# Mutating a Minibinder Against an ATP-Binding Cassette Protein

The target is an ATP-binding cassette domain-containing protein from Planctomycetia.

Target sequence: MEAPLLELRNVDVSFGSQPILRGINLTIRSGETVSIIGESGCGKTVLLKLLVGLLQPSAGEILFEGADLGDLSTFKLGSIRRRIGFLFQGAALFDSLTVYENIAFGVRLLRKFDEKHIREIVHLHLAEVGLPENSVSKMPSELSGGMKKRVGLARALALNPDVMLYDEPTTGLDPIMTDVINDLILQTRAKRPLTSVVVTHEMRTVRKVADRVLMLFPASRLTDSESQVLFDGSVAGLADASDPRIKQFIEGDARVLVKT

Starting binder: SKELRKKAMEALEKVLLKIEGMEEAVLWLADAESSLVILKEAIKEVKNKDPKIEKYGKEVLEAYEKGDVKGLEKVEEKV

This is the structural model for those sequences.
């Protein structure tokens, strides 16, 4: 068996006395696109933050390529973090910087490239996300939500990551822009050896981009013996799952889509 | 010093995590020079949005420039 790229071993996360994640065991293999689904508040975003070391577990271990993130120096953790791109739900652009300056920001901090090469990197990734060259001088306030997402993606890709984490990448977008973002997730994976984790509640995205689906259930509604990971399998297997909680989640998403 | 740099990065991380949309900047924290660049941008981002967090960011910058490890610890505790 190949060693996993990312592994959680008996991971707990609590904020004060409030348990969010309880006894999570999970592996992610190099090259797969894993979608994480579940109700709001079940810990999906918390899980993403653990994977990139932005949050420390209350108990258990997070391993990246076999190295426990909790044992790493700040320097080594920073080295791993730079291999991980993260598209935040709100796009997380620097409002005081242009599109160009946003995309260039992290690459410039590497201090590996002169400004000519940084310009080439910026324009390469701007084109990759389908934005016109004249976008570079715009401020985030001049961008639609879909354009902000694409700038955020270009900024993350500019660091040439091995792993992409997407936090609700299509939430709040119209159907056309949802298709554009989902296509970009697929295209990004196709161009490079990339491992991806996509947190979403949108089954359209899951069906289009995921190799594997993990469903989390809120820890507060589980007995002590139940696993918080209700499902781990293929998209086809999810559709055939008999667990009423899975069916209810899938049906709720379908009713929202039909109701308009 | 190593201790100064470590405390500066810790205080900066806490300040950045209080700013919506600046969590990604934490991913770029690798050394003191990049931390100063990130800190200066973070102060701009919170201007007119959160005067308390803006003040903490300026205190981190000032303490780091002075070599004031205790000052950095004090700001981190406030955040």
């Amino acid at each position: 068996m190949e060693a996993p790229l990312l592994e959680l071993r008996n991971v707990d996360v609590s904020f004060g006395s409030q348990p969010i994640l309880r006894g999570i065991n999970l592996t992610i293999r190099s090259g797969e696109t894993v979608s994480i689904i579940g109700e709001s508040g079940c810990g999906k975003t918390v899980l993403l933050k653990l994977l990139v070391g932005l949050l420390q577990p209350s108990a258990g271990e997070i391993l990246f390529e076999g190295a426990d993130l909790g044992d790493l120096s700040t320097f080594k953790l920073g080295s791993i973090r730079r291999r991980i791109g993260f598209l935040f739900q709100g796009a997380a652009l620097f409002d005081s910087l242009t599109v160009y300056e946003n995309i260039a920001f992290g690459v410039r901090l590497l201090r590996k490239f002169d400004e000519k090469h940084i310009r080439e990197i910026v324009h390469l990734h701007l084109a990759e996300v389908g934005l016109p060259e004249n976008s570079v001088s715009k401020m985030p306030s001049e961008l639609s939500g879909g354009m902000k997402k694409r700038v955020g993606l270009a900024r993350a890709l500019a660091l040439n990551p091995d792993v992409m984490l997407y936090d609700e990448p299509t939430t709040g977008l119209d159907p056309i822009m949802t298709d554009v973002i989902n296509d970009l997730i697929l295209q990004t994976r196709a161009k490079r050896p990339l491992t991806s984790v996509v947190v979403t509640h949108e089954m359209r995205t899951v069906r289009k981009v995921a190799d594997r689906v993990l469903m989390l259930f809120p820890a507060s509604r589980l007995t002590d013996s139940e696993s918080q990971v209700l499902f781990d399998g293929s998209v086809a297997g999810l559709a055939d799952a008999s667990d009423p909680r899975i069916k209810q989640f899938i049906e709720g998403d379908a009713r929202v889509l039909v109701k308009t | 010093s190593k201790e100064l740099r470590k405390k500066a990065m810790e205080a900066l991380e806490k300040v950045l995590l209080k700013i919506e949309g600046m969590e990604e900047a934490v991913l770029w924290l690798a050394d003191a020079e990049s931390s100063l660049v990130i800190l200066k941008e973070a102060i701009k981002e919170v201007k007119n949005k959160d005067p308390k967090i803006e003040k903490y960011g300026k205190e981190v910058l000032e303490a780091y420039e002075k070599g004031d490890v205790k000052g950095l610890e004090k700001v981190e505790e406030k955040v």

Every structure and binding effect described here is computed, not measured.

## 1. Candidate W28→D, E33→D

Relative to the starting design, the first incumbent, W28→D with E33→D makes the binder a poorer predicted binder of the target. W28, in the binder's second helix, lies against target F94, F105, G106, L109, R155 and L159, while E33, in the third helix, touches target R111. The candidate has no reliable modelled placement. A small, charged aspartate seems ill suited to this largely nonpolar patch, but either mutation could be responsible.

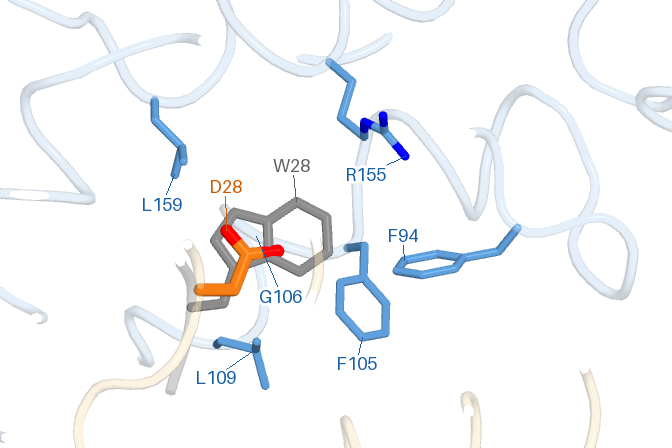
W28→D beside target F94, F105, L109 and R155, with the old side chain gray, the new one orange and target residues blue. Here and below, any dashes link polar atoms that lie close in one sampled model; only those that persist from model to model count as bonds in the text.

## 2. Candidate S34→Q

As a variant of the incumbent, S34→Q is predicted to be a weaker binder. The small serine in the third helix rests against target L109. The glutamine complex is too uncertain to inspect, though a longer polar side chain may not fit beside that leucine.

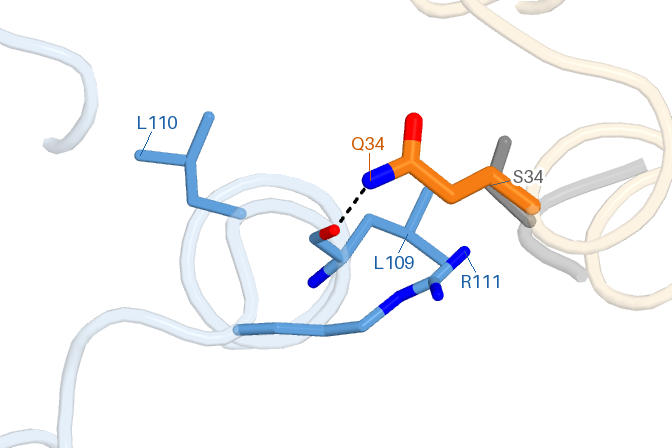
S34→Q with target L109, L110 and R111.

## 3. Candidate E23→D, E33→L

Modelling suggests that, upon E23→D and E33→L, the binder loses much of its affinity. E23, in the second helix, leans on target F88, and aspartate shortens its reach. Leucine at 33 removes a negative charge beside target R111. Either change could matter, and no dependable structure emerges to tell them apart.

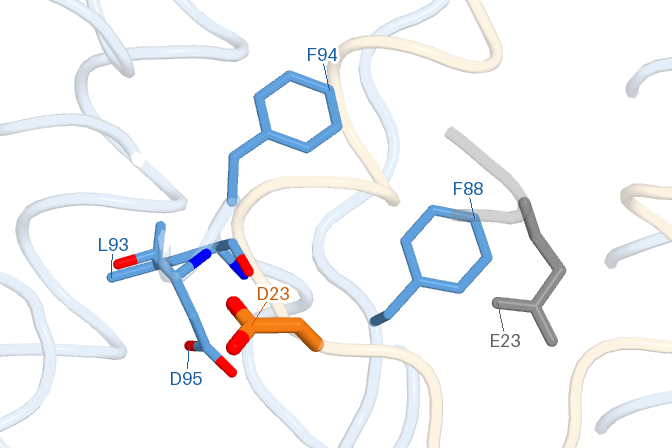
E23→D, laid onto the earlier design's pose, with target F88, L93, F94 and D95.

## 4. Candidate L27→Q, D31→S

Predicted affinity for the L27→Q, D31→S variant goes down. Binder L27 nestles among target V52, L54, R81 and F86, and D31, in the loop after the second helix, forms a salt bridge with target R111. The candidate's position on the target is unresolved. A polar amide in a greasy pocket and the removal of a charge pair are both plausible costs.

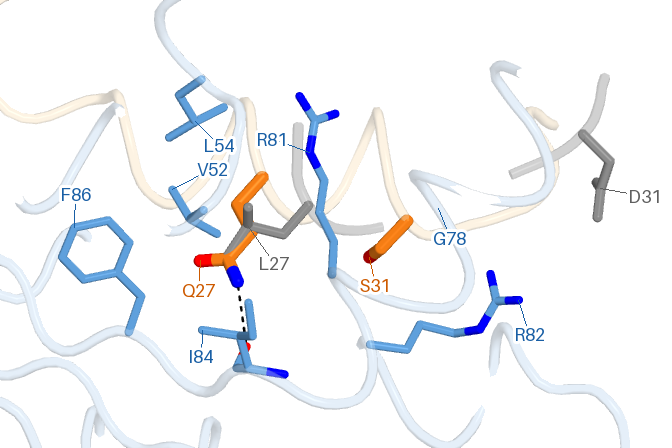
L27→Q and D31→S, with target V52, L54, R81 and F86 among the residues drawn.

## 5. Candidate E24→D

Relative to the incumbent, E24→D makes for a far poorer predicted binder. E24, in the second helix, touches target F88 and pairs with target R155. Aspartate keeps the charge but is one methylene shorter. Although the new complex cannot be modelled with confidence, the result suggests that the carboxylate needs glutamate's full reach.

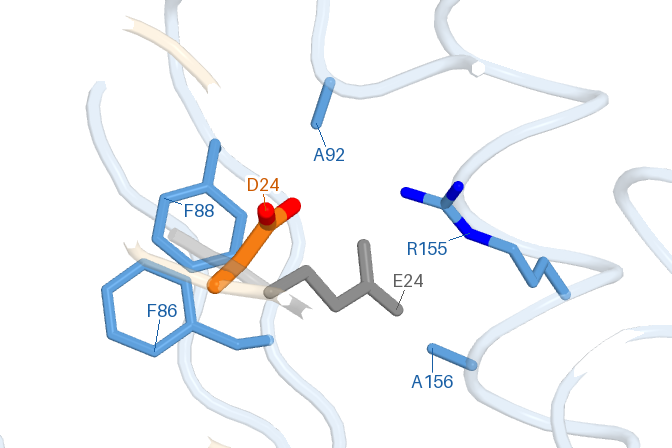
E24→D with target F86, F88 and R155.

## 6. Candidate E23→D, L27→A

The variant carrying E23→D and L27→A is expected to bind more weakly than the incumbent. Both mutations shorten side chains on the second helix, one facing target F88 and the other filling the pocket lined by target V52, L54, R81 and F86. Alanine would probably leave that pocket underfilled, but the modelled arrangement is unreliable and neither mutation is tested alone.

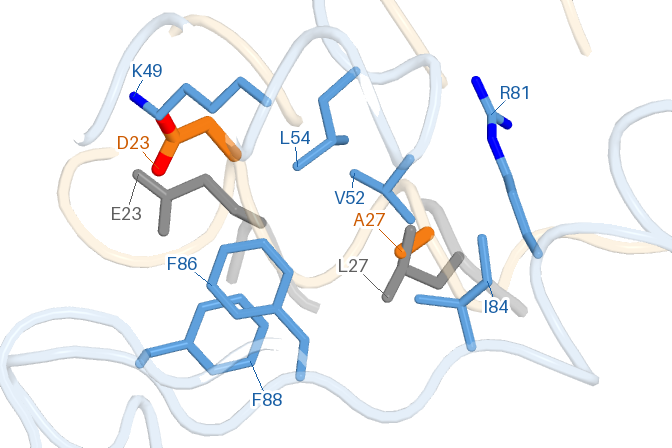
L27→A and E23→D with target V52, L54, R81, F86 and F88.

## 7. Candidate M22→I, E24→S

Modelling suggests that, upon M22→I and E24→S, the binder loses affinity. M22, in the second helix, lies against target F94, and isoleucine is shorter and more rigid. Serine at 24 has neither the length nor the charge to pair with target R155, which fits the reading of E24→D. With no trustworthy structure, the isoleucine's share remains unknown.

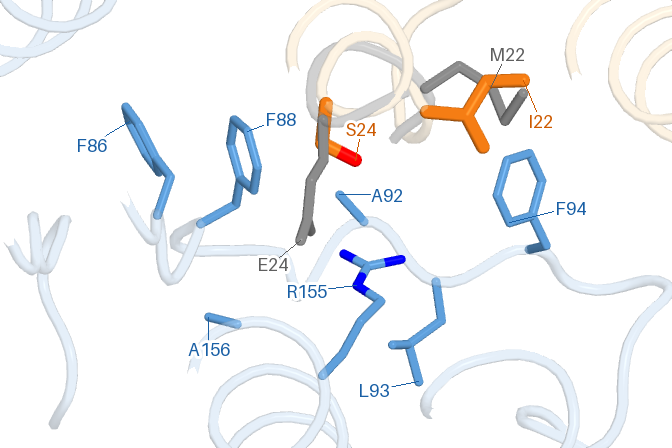
E24→S and M22→I with target F88, F94 and R155.

## 8. Candidate K6→E, L27→M

Predicted affinity for the K6→E, L27→M variant goes up. Position 6, in the first helix, makes no lasting contact with the target as either residue. M27 keeps leucine's contacts with target V52, R81 and F86 and trades L54 for I84, while binder E24 slips off target F88.

Methionine is nonpolar, like leucine, but longer and more flexible, so it may follow the pocket's shape better. A contribution from the charge reversal at 6 cannot be excluded. Both mutations pass into the new incumbent.

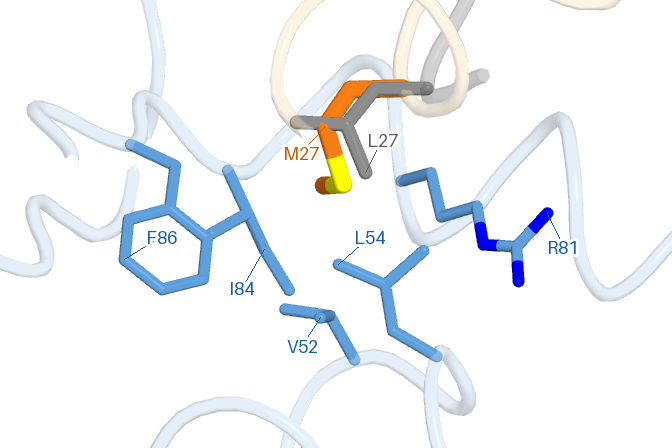
L27→M with target V52, L54, R81, I84 and F86.

## 9. Candidate E41→Q

Relative to the incumbent, E41→Q makes the binder a better predicted binder. In the third helix, glutamine does what glutamate does: it lies against target F94, L97 and F105 and hydrogen-bonds to S96. Nearby, binder E45 loses its packing contact with target D95.

Because the partners of position 41 are unchanged, charge is the likely explanation. A neutral amide is easier to bury against hydrophobic residues and is not repelled by the acidic D95. This candidate becomes the incumbent.

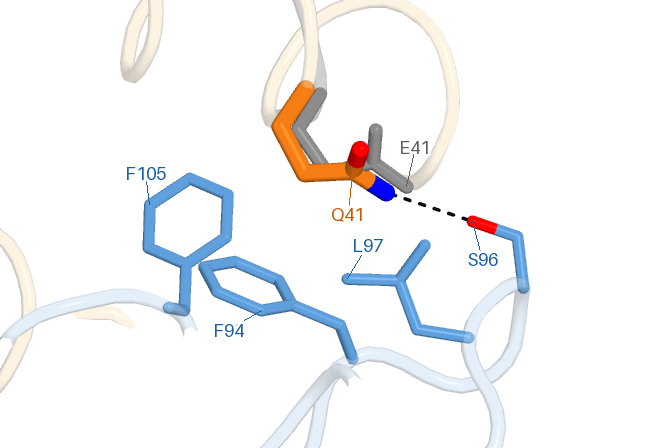
E41→Q with target F94, S96, L97 and F105.

## 10. Candidate V37→K

As a variant of the incumbent, V37→K is predicted to be about equally effective. Valine in the third helix touches target F105 and L109, whereas lysine touches only L109, and binder M27 picks up contact with target F86. Lysine's hydrocarbon stem may partly stand in for valine. The incumbent keeps V37.

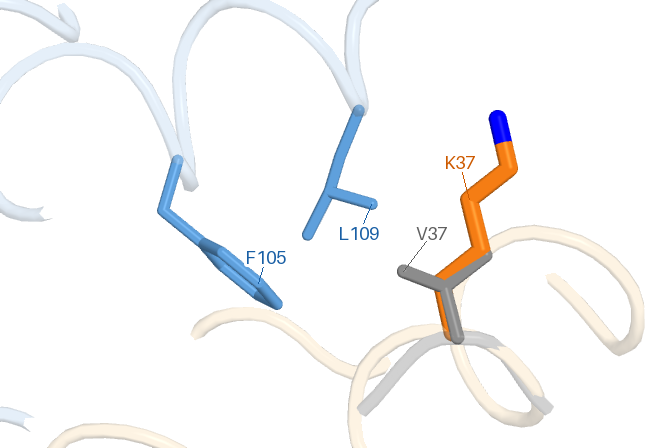
V37→K with target F105 and L109.

## 11. Candidate E23→F

Modelling suggests that, upon E23→F, the binder loses affinity. In the incumbent, E23 rests against target L54 and F88. Phenylalanine keeps F88 but exchanges L54 for target K49. Elsewhere, binder E24 gains packing against target R155, and binder S34 leaves target L109. An aromatic ring might seem a natural partner for F88, but it cannot complement the positive charge of K49, which may explain the loss.

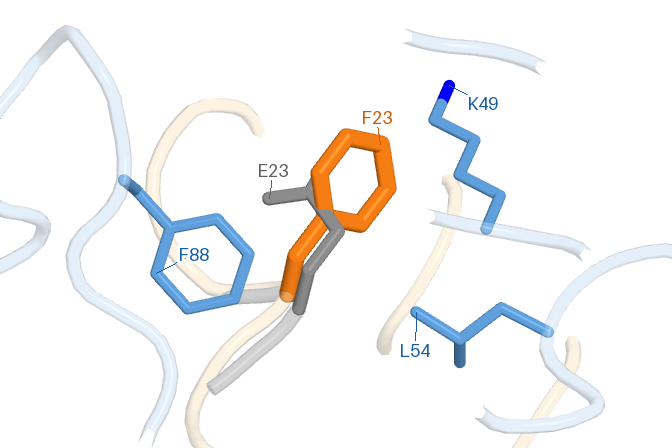
E23→F with target K49, L54 and F88.

## 12. Candidate E13→Y

Predicted affinity for the E13→Y variant goes down sharply. E13, in the first helix, forms a salt bridge with target R81. Tyrosine only grazes target G53, L54, T74 and R81, and binder W28 loses contact with target L159. The bulky ring apparently finds no snug site to make up for the lost charge pair.

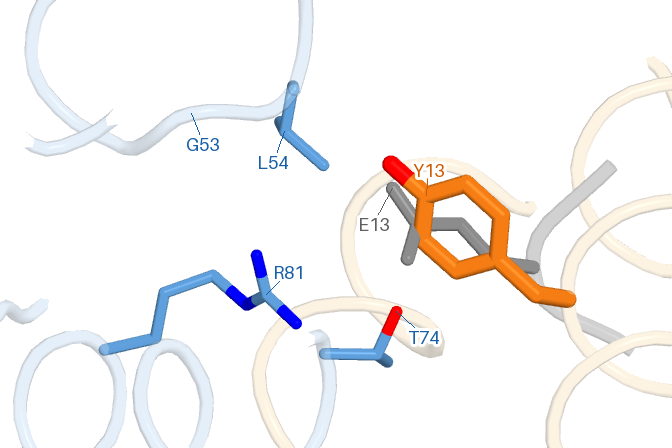
E13→Y with target G53, L54, T74 and R81.

## 13. Candidate L29→M

Relative to the incumbent, L29→M yields a better predicted binder. Position 29 lies in the loop after the second helix, and both side chains merely brush target G78. Binder M27 gains contact with target F86, while binder V37 and I38 draw away from target F105. These shifts do not clearly explain the improvement, which may be indirect. The mutation is carried into the new incumbent.

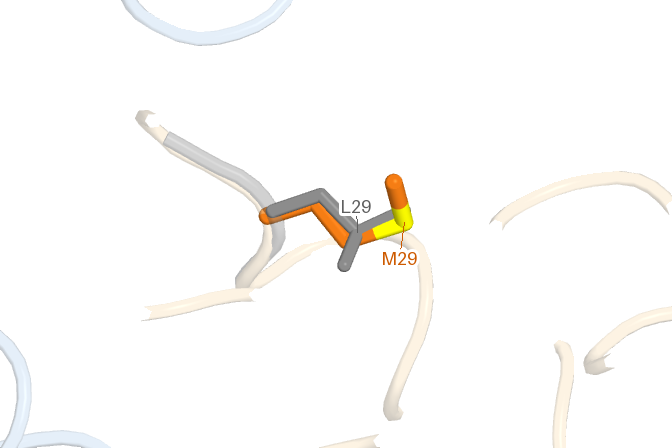
L29→M, with no target residue close enough to be drawn.

## 14. Candidate D31→Q

The D31→Q variant is expected to be a much weaker binder than the incumbent. The loop's salt bridge to target R111 disappears, and glutamine lies against target R82 instead. Binder E24, A30 and I38 gain contacts with target F88, G78 and F105, respectively, but binder M22 loses target F94, and binder M27 loses target I84 and F86.

Changes this widespread suggest that the salt bridge helps hold the binder in register. That reading also fits the earlier candidate containing D31→S.

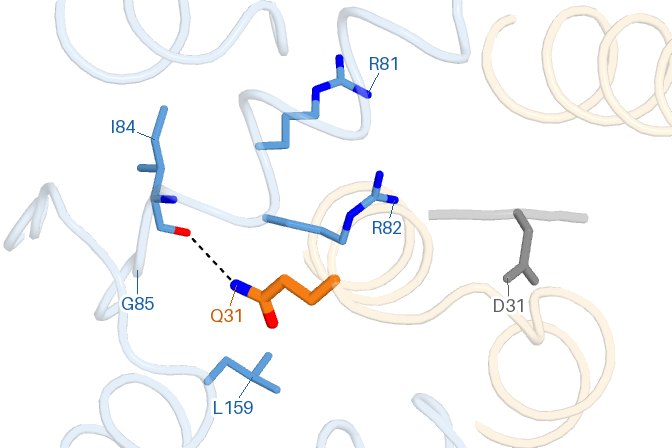
D31→Q, with the old binder laid onto the new pose, beside target R81, R82, I84 and L159.

## 15. Candidate E45→W

Modelling suggests that, upon E45→W, the binder loses affinity. E45, in the third helix, touches target F94 and hydrogen-bonds to the backbone of D95 and S96 as well as to the S96 side chain. Tryptophan simply lies against D95. Binder I38 regains target F105, while binder M27 loses target F86. Although glutamate sits close to the like charge of D95, its hydrogen bonds appear to outweigh that repulsion.

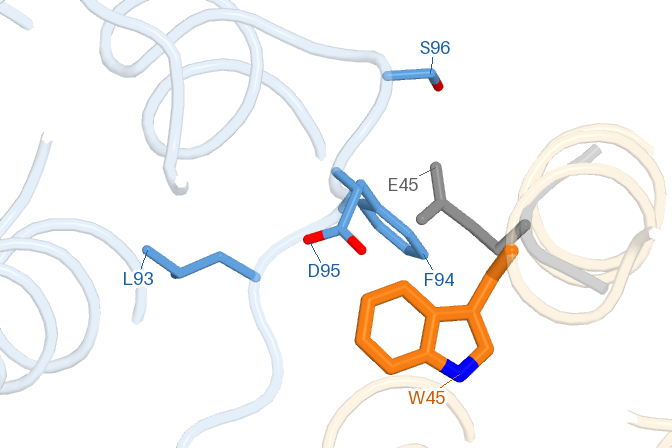
E45→W with target L93, F94, D95 and S96.

## 16. Candidate W28→M

Predicted affinity for the W28→M variant stays about the same. In the incumbent, W28 contacts target F94, F105 and R155, and methionine keeps the latter two. Binder E24 gains packing and a backbone hydrogen bond with target F88, and binder I38 reaches target F105, perhaps offsetting the loss of F94. A sizeable nonpolar side chain thus seems sufficient at 28, even without a ring. The incumbent keeps W28.

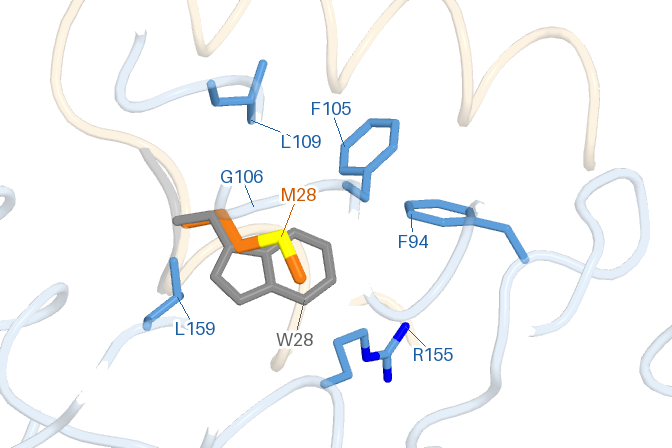
W28→M with target F94, F105, L109 and R155.

## The resulting design

The best design is candidate 13, which carries K6→E, L27→M, L29→M and E41→Q. It is predicted to bind far better than the starting design, and its interface is modelled with confidence.

Final binder: SKELREKAMEALEKVLLKIEGMEEAVMWMADAESSLVILKQAIKEVKNKDPKIEKYGKEVLEAYEKGDVKGLEKVEEKV

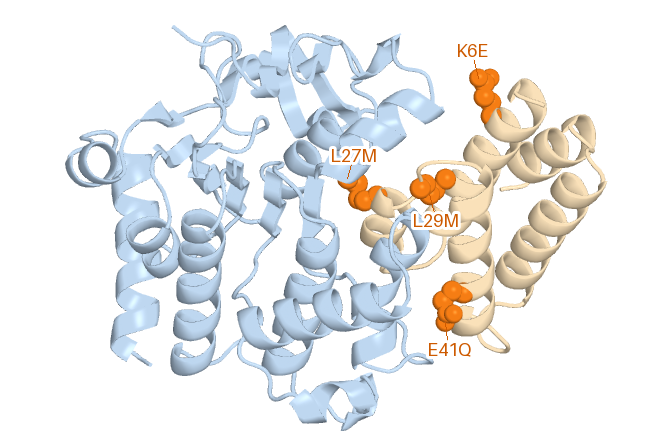
The final complex, with the target pale blue, the binder pale orange and side chains that differ from the start shown as orange spheres.

## What this target wants from a binder

The predictions favor a nonpolar core. Methionine at binder position 27 suits the pocket formed by target V52, R81, I84 and F86, though it is tested only alongside K6→E. Tryptophan or methionine at 28 covers target F105, and neutral glutamine at 41 lies against target F94, L97 and F105 while hydrogen-bonding to S96. Small serine is preferred to glutamine at 34, position 37 tolerates lysine, and methionine is favored at 29 for unclear reasons.

Around that core, the predictions favor precisely placed acids. In the final model, binder E13 pairs with target R81, E23 with K49, E24 with R155 and D31 with R111, while binder E45 hydrogen-bonds to the target loop at D95 and S96.

They disfavor replacing these acids with aromatic or neutral residues, and even shortening E24 to aspartate. Small or polar side chains at 27 and 28 also look unwise, although that evidence comes only from paired mutations.